Mutating a nanobody against a DUF4326 domain-containing protein

Target, a DUF4326 domain-containing protein from Actinomycetes: MMAKRIQMSRQHPWRADNPDAVRVDRNTKWGNPFRVGVNAFNRANAVDQFREMVMRPGRSFGGFREQVRTDLAGRDLACWCPLDQPRHADVLLEIANS

Starting nanobody, numbered sequentially along the chain: QVQLVESGGGLVQPGGSLRLSCAASGSTDELIFAGWYRQAPGEQRESVASMNFTGRPRYADSVKGRFTISRDNAKNTVALQMNSLKPEDTAVYYCHAIFLQDIRFNEYWGQGTQVTVSS

Backbone model:
């Protein structure tokens, strides 16, 4: 079964339906440090900056990518954003499962 | 732990110049983002100038051509050169930085330094 994004909801028991999902929202170590209104123009820009950053060569980001693979491979990733819009969780899925 | 310490604020006449400096103390792994933000009384904090991991600077429209952000790797500092200062530039200026330390993105803010532009 392919890993996917899960939309978190306060109105529905998303965790019960997805017991193995890992949160990747801003309150976790997997959150995107680029935020709209602070250091990104809009959501697409925040995701583009995240992608460009975490794909950089070198030991620090290589270590980050290895940790993503170790911890997130095969796991569904949960965040608040609508599933029909780009999110940094898509970048994490690509790293973890490629 | 990283600590950010701002310096260089003060009182200056309109048209004058100030140079703000932000020194990072402690372990400094990968700097991903550094920026200067300001807040005047009763207003929201706003971005003034920033520089991401590529080194490309970005400026608020209100300061373009007057302010220059730079990084001094020898001194491990980020600076904001402020020229042609106007009364509307009066605010507390904050240094902001994000580092990748190990595999975590750690965010830090300085305590702020007052800039007052007044005749």
């Amino acid at each position: 079964m392919m890993a996917k994004r899960i939309q978190m909801s306060r109105q529905h028991p998303w965790r019960a339906d997805n017991p193995d999902a890992v949160r990747v929202d801003r309150n976790t170590k997997w959150g995107n440090p680029f935020r709209v209104g602070v250091n990104a123009f809009n959501r697409a820009n925040a995701v583009d900056q995240f992608r460009e950053m975490v794909m950089r060569p070198g030991r620090s980001f290589g270590g980050f990518r290895e940790q993503v693979r170790t911890d997130l491979a095969g796991r569904d990733l949960a965040c608040w954003c609508p599933l029909d819009q780009p999110r940094h969780a898509d970048v994490l899925l690509e790293i973890a499962n490629s | 732990q990283v600590q950010l310490v701002e310096s260089g604020g003060g009182l200056v006449q309109p048209g004058g110049s100030l140079r703000l400096s932000c020194a990072a103390s402690g372990s400094t792994d990968e700097l991903i983002f550094a920026g200067w933000y300001r807040q005047a009384p009763g207003e929201q904090r706003e971005s003034v100038a920033s520089m991401n991991f590529t080194g490309r600077p970005r400026y608020a429209d209100s300061v373009k051509g007057r302010f220059t952000i730079s990084r001094d790797n020898a001194k491990n500092t980020v600076a904001l050169q402020m020229n042609s200062l106007k009364p509307e530039d009066t605010a507390v200026y904050y240094c902001h930085a994000i580092f990748l330390q190990d595999i975590r993105f750690n965010e830090y803010w300085g305590q702020g330094t007052q800039v007052t532009v007044s005749s």

All complexes here are computer models, and the binding outcomes drawn from them are predictions rather than measurements.

1. With I32V+F33P+R104F in place, the target is predicted to be engaged far worse than by the starting design, our first running best. Originally, the binder's I32 rests on target M53, its F33 on target F34 and N39, and its R104 beside the like-charged target K29. The candidate has no reliable pose, so its contacts cannot be read. Proline may distort the CDR1 loop, but that is a guess.

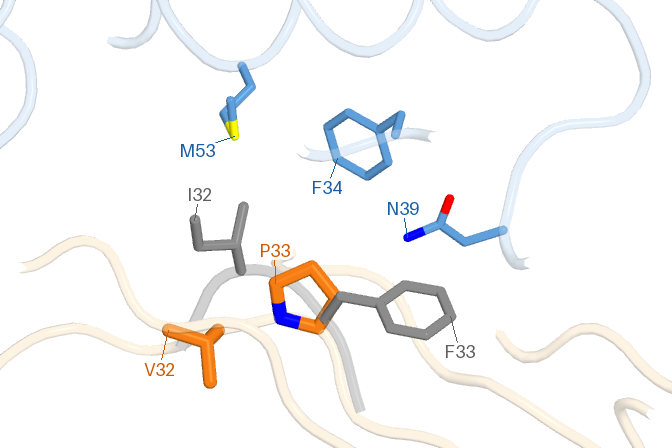
F33P and I32V, laid onto the earlier pose near target F34, N39 and M53, with old side chains gray, new ones orange and target residues blue. Each close-up shows one of several predicted models, with close polar atoms joined by dashes; only those that persist from model to model count as bonds in the text.

2. F53Y+R58M, both in CDR2, probably makes a worse binder. Y53 keeps the phenylalanine's contacts with target F34, E52, M53 and R56 and adds hydrogen bonds to the backbone of target Q49 and M53. M58 still meets target F41 and also reaches N39. These extra contacts do not explain the loss, and the starting design stays.

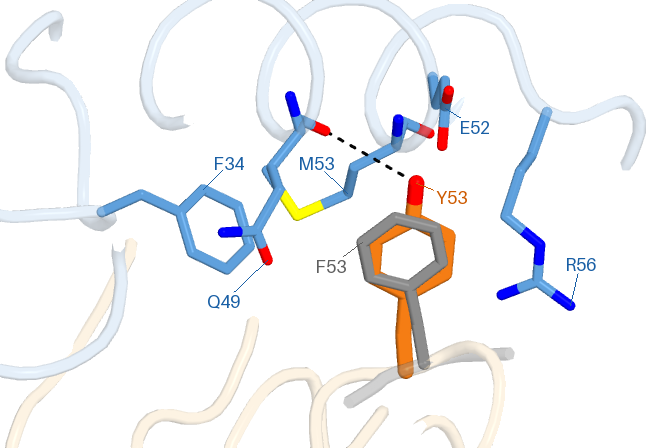
F53Y beside target F34, Q49, E52, M53 and R56.

3. Against the running best, F33M+R104D is predicted to leave a poorer binder. M33 still lies against target F34 and N39. D104 removes the charge repulsion with target K29, yet hardly reaches it. The binder's I103 also loses target K29 and F64, and its Y37 loses a hydrogen bond to the target V38 backbone, which may outweigh any electrostatic relief.

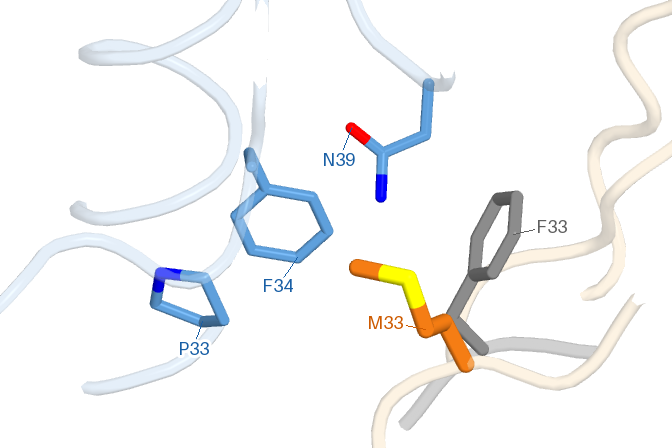
F33M beside target P33, F34 and N39.

4. The status of F33Y+R104L is diminished predicted affinity. Y33 covers target F34 and N39 as before, and L104 leans on target K29 without a competing positive charge. The contacts offer no explanation, but notice that removing an apparent repulsion has again failed to deliver a gain.

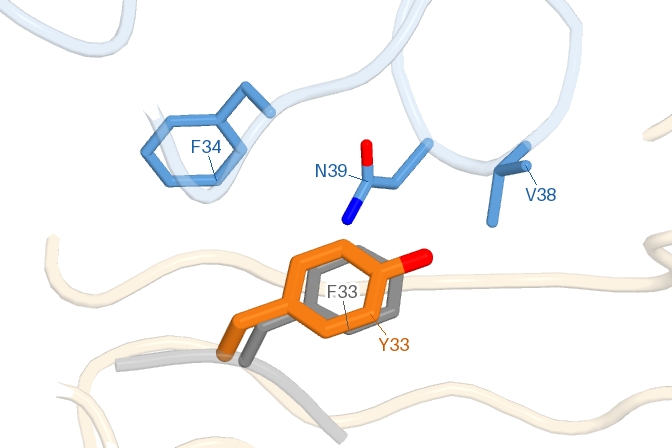
F33Y beside target F34, V38 and N39.

5. With I32V+F53V in place, the model has the target engaged better than by the running best. V32 keeps target M53 and adds F61. V53 gives up target F34 and M53, keeps E52 and R56, and also meets F61. The binder's N52 moves its hydrogen bond from target Q49 to E52, and its F105 gains target V54. Smaller hydrophobic side chains may let the loops settle more snugly. Both mutations are carried forward.

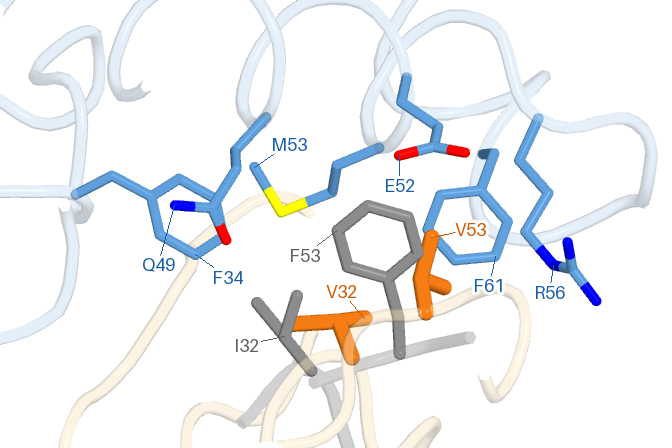
F53V and I32V among target F34, Q49, E52, M53, R56 and F61.

6. E30D+R58G+F105M is probably a far worse binder. In CDR1, D30 trades packing on target F61 for a hydrogen bond to S60. G58, with no side chain, lets go of target F41. In CDR3, M105 keeps target M53, V54 and F64 and adds F50 and F61, but loses P33. A flexible methionine may fill this hydrophobic site less well than a flat ring, though the other mutations could be responsible.

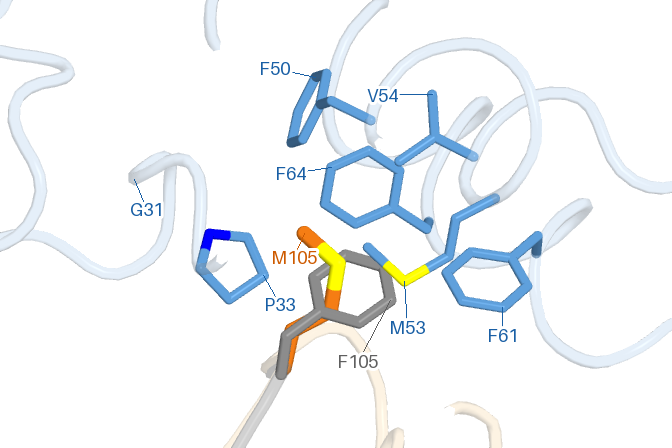
F105M among target P33, F50, M53, V54, F61 and F64.

7. Against the running best, F33Y+V53G is predicted to give a far poorer binder. Y33 retains target F34 but not N39. G53 replaces valine's packing on target E52, R56 and F61 with a backbone hydrogen bond to target R56, and the binder's R58 slips off target F41. Shrinking position 53 all the way to glycine plausibly leaves a gap and loosens the loop.

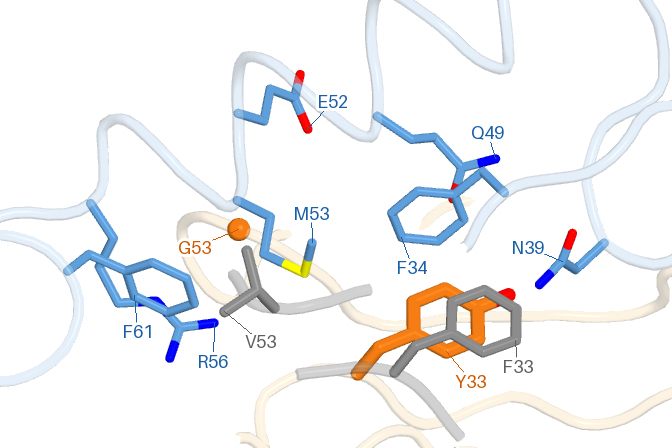
F33Y and V53G near target F34, N39, E52, R56 and F61.

8. For L100F+F105M, predicted affinity is greatly diminished. F100 adds target F64 to the leucine's S60 and F61. M105 keeps target P33, M53 and F64 but loses V54, and the binder's E30 leaves target F61. A second large loss involving F105M hints that the ring matters, although crowding by F100 is also possible.

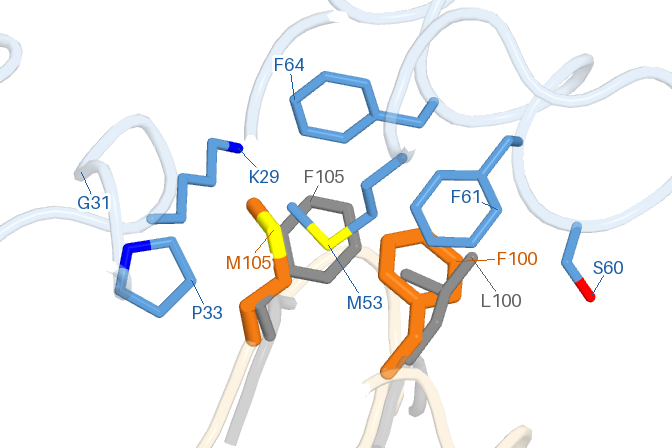
F105M and L100F near target P33, M53, S60, F61 and F64.

9. With F33V+I98L in place, the target is expected to be engaged far worse than by the running best. V33 keeps target F34 and drops N39. In CDR3, I98 touches target P33 and F34, whereas L98 reaches only P33. The binder's R104 and F105 lose target K29 and V54, respectively. Even moving a side chain's branch point may unsettle close packing, though its effect is not separated from that of F33V.

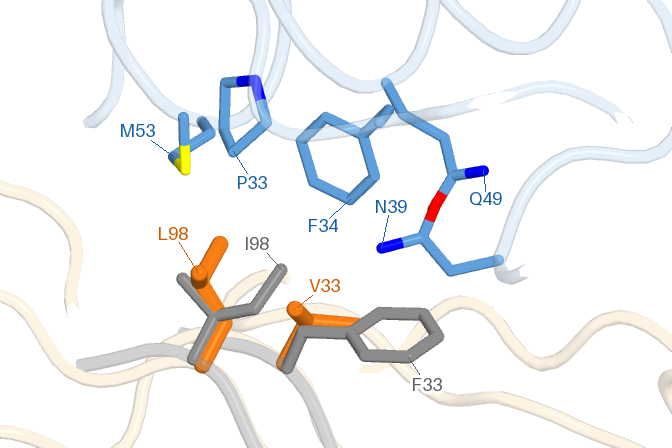
I98L and F33V beside target P33, F34 and N39.

10. D29Y+T54A+I103N is probably a better binder. Binder position 29 has no stable target contact before or after, and A54 only grazes target E52, where threonine packed, and R56. The clearest change is in CDR3. I103 lay against target K29, F64 and Q67, while N103 stays on F64 and hydrogen bonds to its backbone and to Q67. An amide seems suited to these polar groups, but the credit belongs to the set, and all three mutations are kept.

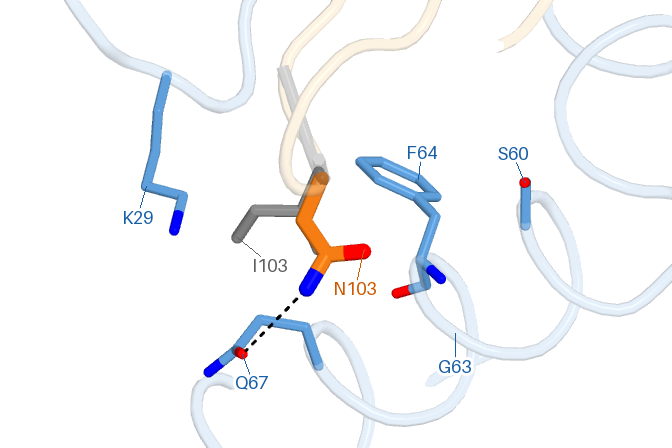
I103N near target K29, G63, F64 and Q67.

11. Against the running best, R58L+E107D is predicted to leave a much poorer binder. L58 keeps target F41 and adds A40. D107 has the same charge as glutamate but is shorter, and the salt bridge to target R35 disappears. The binder's V53 and I98 also lose target E52 and F34, respectively. Insufficient reach at 107 may be part of the cost.

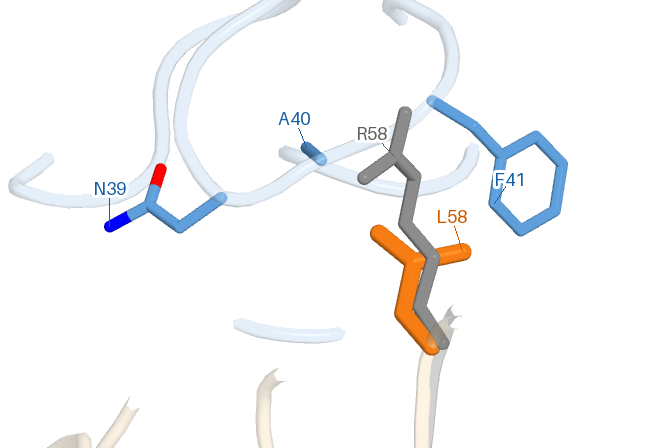
R58L near target N39, A40 and F41, with the old binder laid onto the new pose.

12. The status of N103D+E107Y is sharply diminished predicted affinity. D103 still hydrogen bonds to target Q67 but loses both the packing and the backbone bond at F64. Unlike asparagine, a charged aspartate side chain cannot donate a hydrogen bond, which may be why. Y107 touches target P33 but gives up the salt bridge to R35.

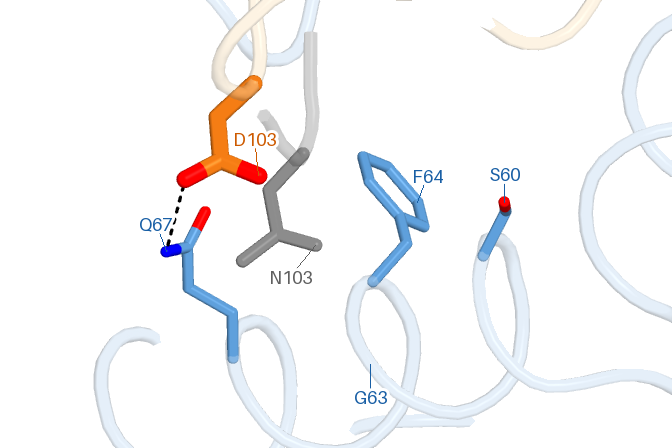
N103D near target G63, F64 and Q67.

13. With N103D+R104L+F105Y in place, modeled engagement of the target is far worse than for the running best. D103 forfeits asparagine's hydrogen bonds and merely rests on target G63, while L104 stays on target K29. Y105 keeps target P33, M53 and F64 and hydrogen bonds to the backbone of target K29, W30 and G31. Burying a hydroxyl means stripping away its water, so these new bonds may not repay the losses at 103.

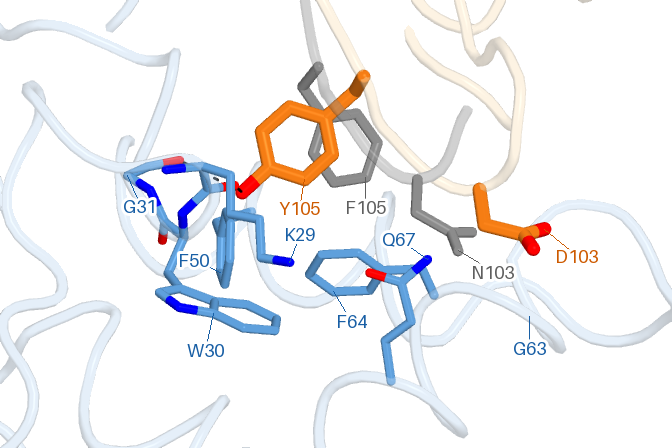
F105Y and N103D near target K29, W30, G31, G63, F64 and Q67.

14. E30D+I98F+N103D is likely a far worse binder. In the running best, these binder positions meet target S60 and F61, P33 and F34, and F64 and Q67, respectively. The candidate cannot be placed with confidence, so we can only suspect that a ring is too bulky at 98 or that aspartate again disrupts 103.

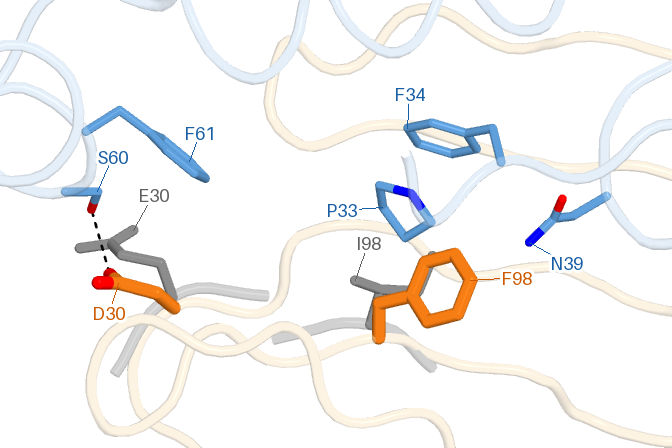
I98F and E30D near target P33, F34, S60 and F61.

15. Against the running best, R58E+L100F+N103Y is predicted to make a far poorer binder. E58 still touches target F41 despite the charge reversal, and F100 again adds target F64. Y103 lies across target G63, F64 and Q67 without asparagine's hydrogen bonds. Added aromatic bulk may be a poor substitute for a well-placed polar group.

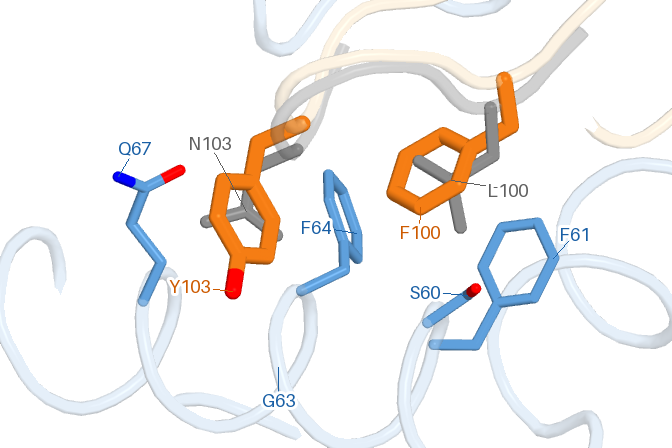
N103Y and L100F near target S60, F61, G63, F64 and Q67.

16. For E30Q+N52K+E107K, predicted affinity is diminished. Q30 keeps target S60 but not F61. Where N52 only brushes target E52, K52 forms a salt bridge with it, hydrogen bonds to target Q49 and meets F34. However, K107 loses target R35, and the binder's V53 comes off target E52 and R56. The new charge pair may cost its neighbors more than it contributes.

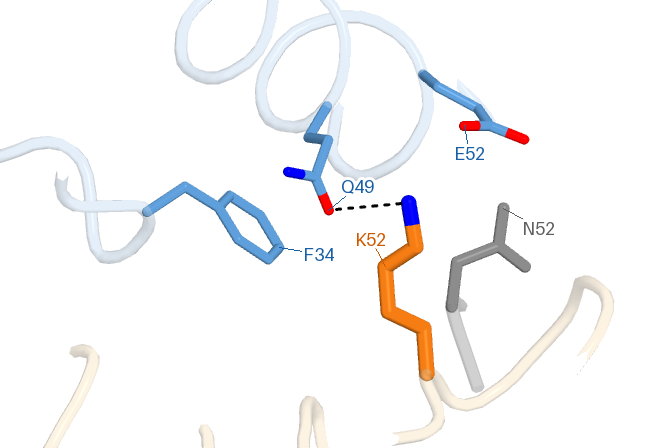
N52K beside target F34, Q49 and E52.

17. With A54V+R56Y+R58W in place, the target is predicted to be engaged far worse than by the running best. V54 makes only marginal contact, and W58 meets just target F41, as arginine did. The binder's R56 had a salt bridge with target E52, while Y56 finds no lasting partner. That lost charge pair is the most visible suspect.

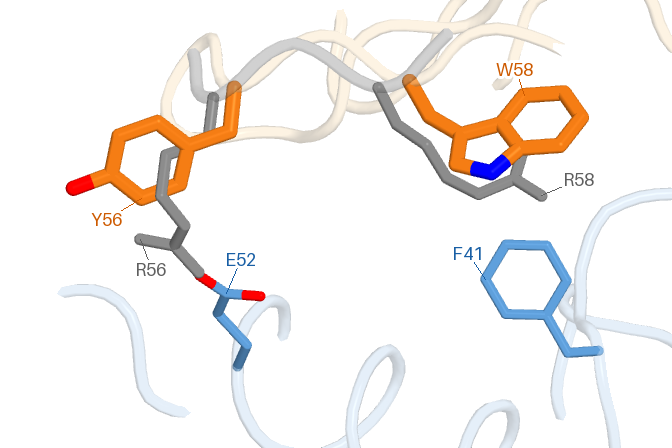
R58W and R56Y near target F41 and E52.

18. N103V+F105E is probably a far worse binder. V103 abandons target F64 and Q67 for K29. E105 holds none of phenylalanine's contacts with target P33, M53, V54 and F64, presumably because a carboxylate is costly to bury among nonpolar side chains. The pose shifts, and the salt bridge from binder R56 to target E52 breaks.

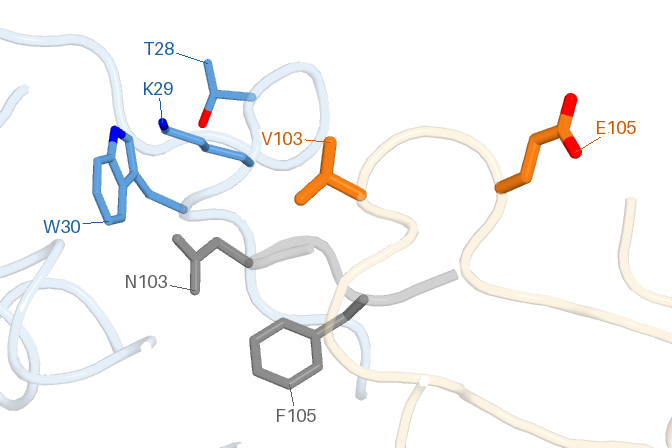
N103V and F105E near target T28, K29 and W30, with the old binder laid onto the new pose.

19. Against the running best, F33A+R58Y is predicted to yield a better binder. A33 only skims target F34 and N39. Y58 extends from arginine's contact with target F41 along the whole G37 to F41 loop, hydrogen bonding to the G37 backbone. The pose shifts: the binder's V32 leaves target F61 for P33 and F34, and framework S47 takes over from Y37 in bonding to the target V38 backbone. Removing one ring may make room for the other to lie along the loop. Both mutations are kept.

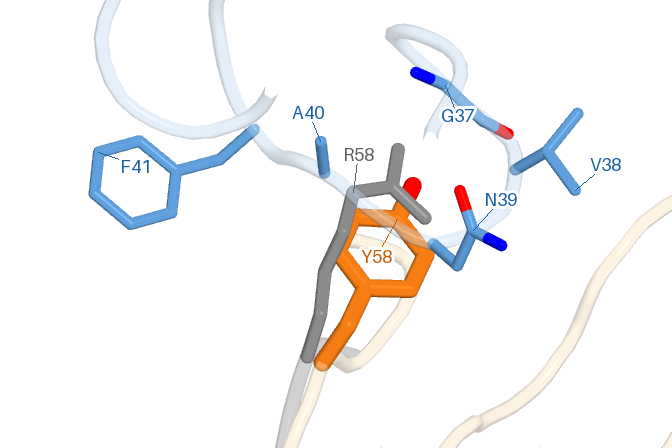
R58Y along target G37, V38, N39, A40 and F41, with the old binder laid onto the new pose.

The best design overall carries D29Y+I32V+F33A+F53V+T54A+R58Y+I103N. It has a confidently modeled interface and is predicted to bind far better than the starting nanobody.

Final sequence: QVQLVESGGGLVQPGGSLRLSCAASGSTYELVAAGWYRQAPGEQRESVASMNVAGRPYYADSVKGRFTISRDNAKNTVALQMNSLKPEDTAVYYCHAIFLQDNRFNEYWGQGTQVTVSS

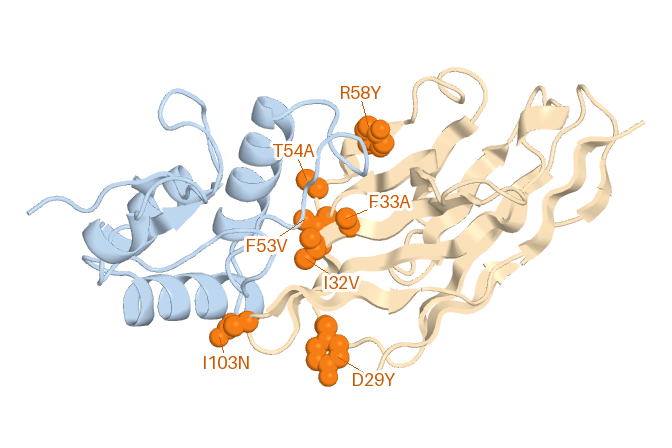
The final complex, with the target pale blue, the binder pale orange and side chains that differ from the start as orange spheres.

What does this target want? Every candidate combines mutations, so preferences at single positions remain inferences. The predictions favor a hydrophobic center, with binder F105 against target P33, F50, M53 and F64, supported by medium-sized aliphatic side chains: V32 and I98 at target P33, V53 at target R56, and L100 at target S60, F61 and F64. Around it, they favor tyrosine at 58 along the target's G37 to F41 loop, paired with alanine at 33, and a neutral amide at 103 for target F64 and Q67. They also favor keeping binder R56 opposite the acidic target D48 and E52, and binder E30 against target S60 and F61.

The predictions argue against replacing F105 or I98, enlarging L100, putting glycine at 53 or 58, or putting aspartate or a hydrophobic residue in place of N103. Candidates that change E107 also fare worse, although its salt bridge to target R35 is not among the final contacts. No candidate gains by replacing R104 despite its like-charged neighbor, and extra hydrogen bonds or contacts alone do not ensure better predicted binding.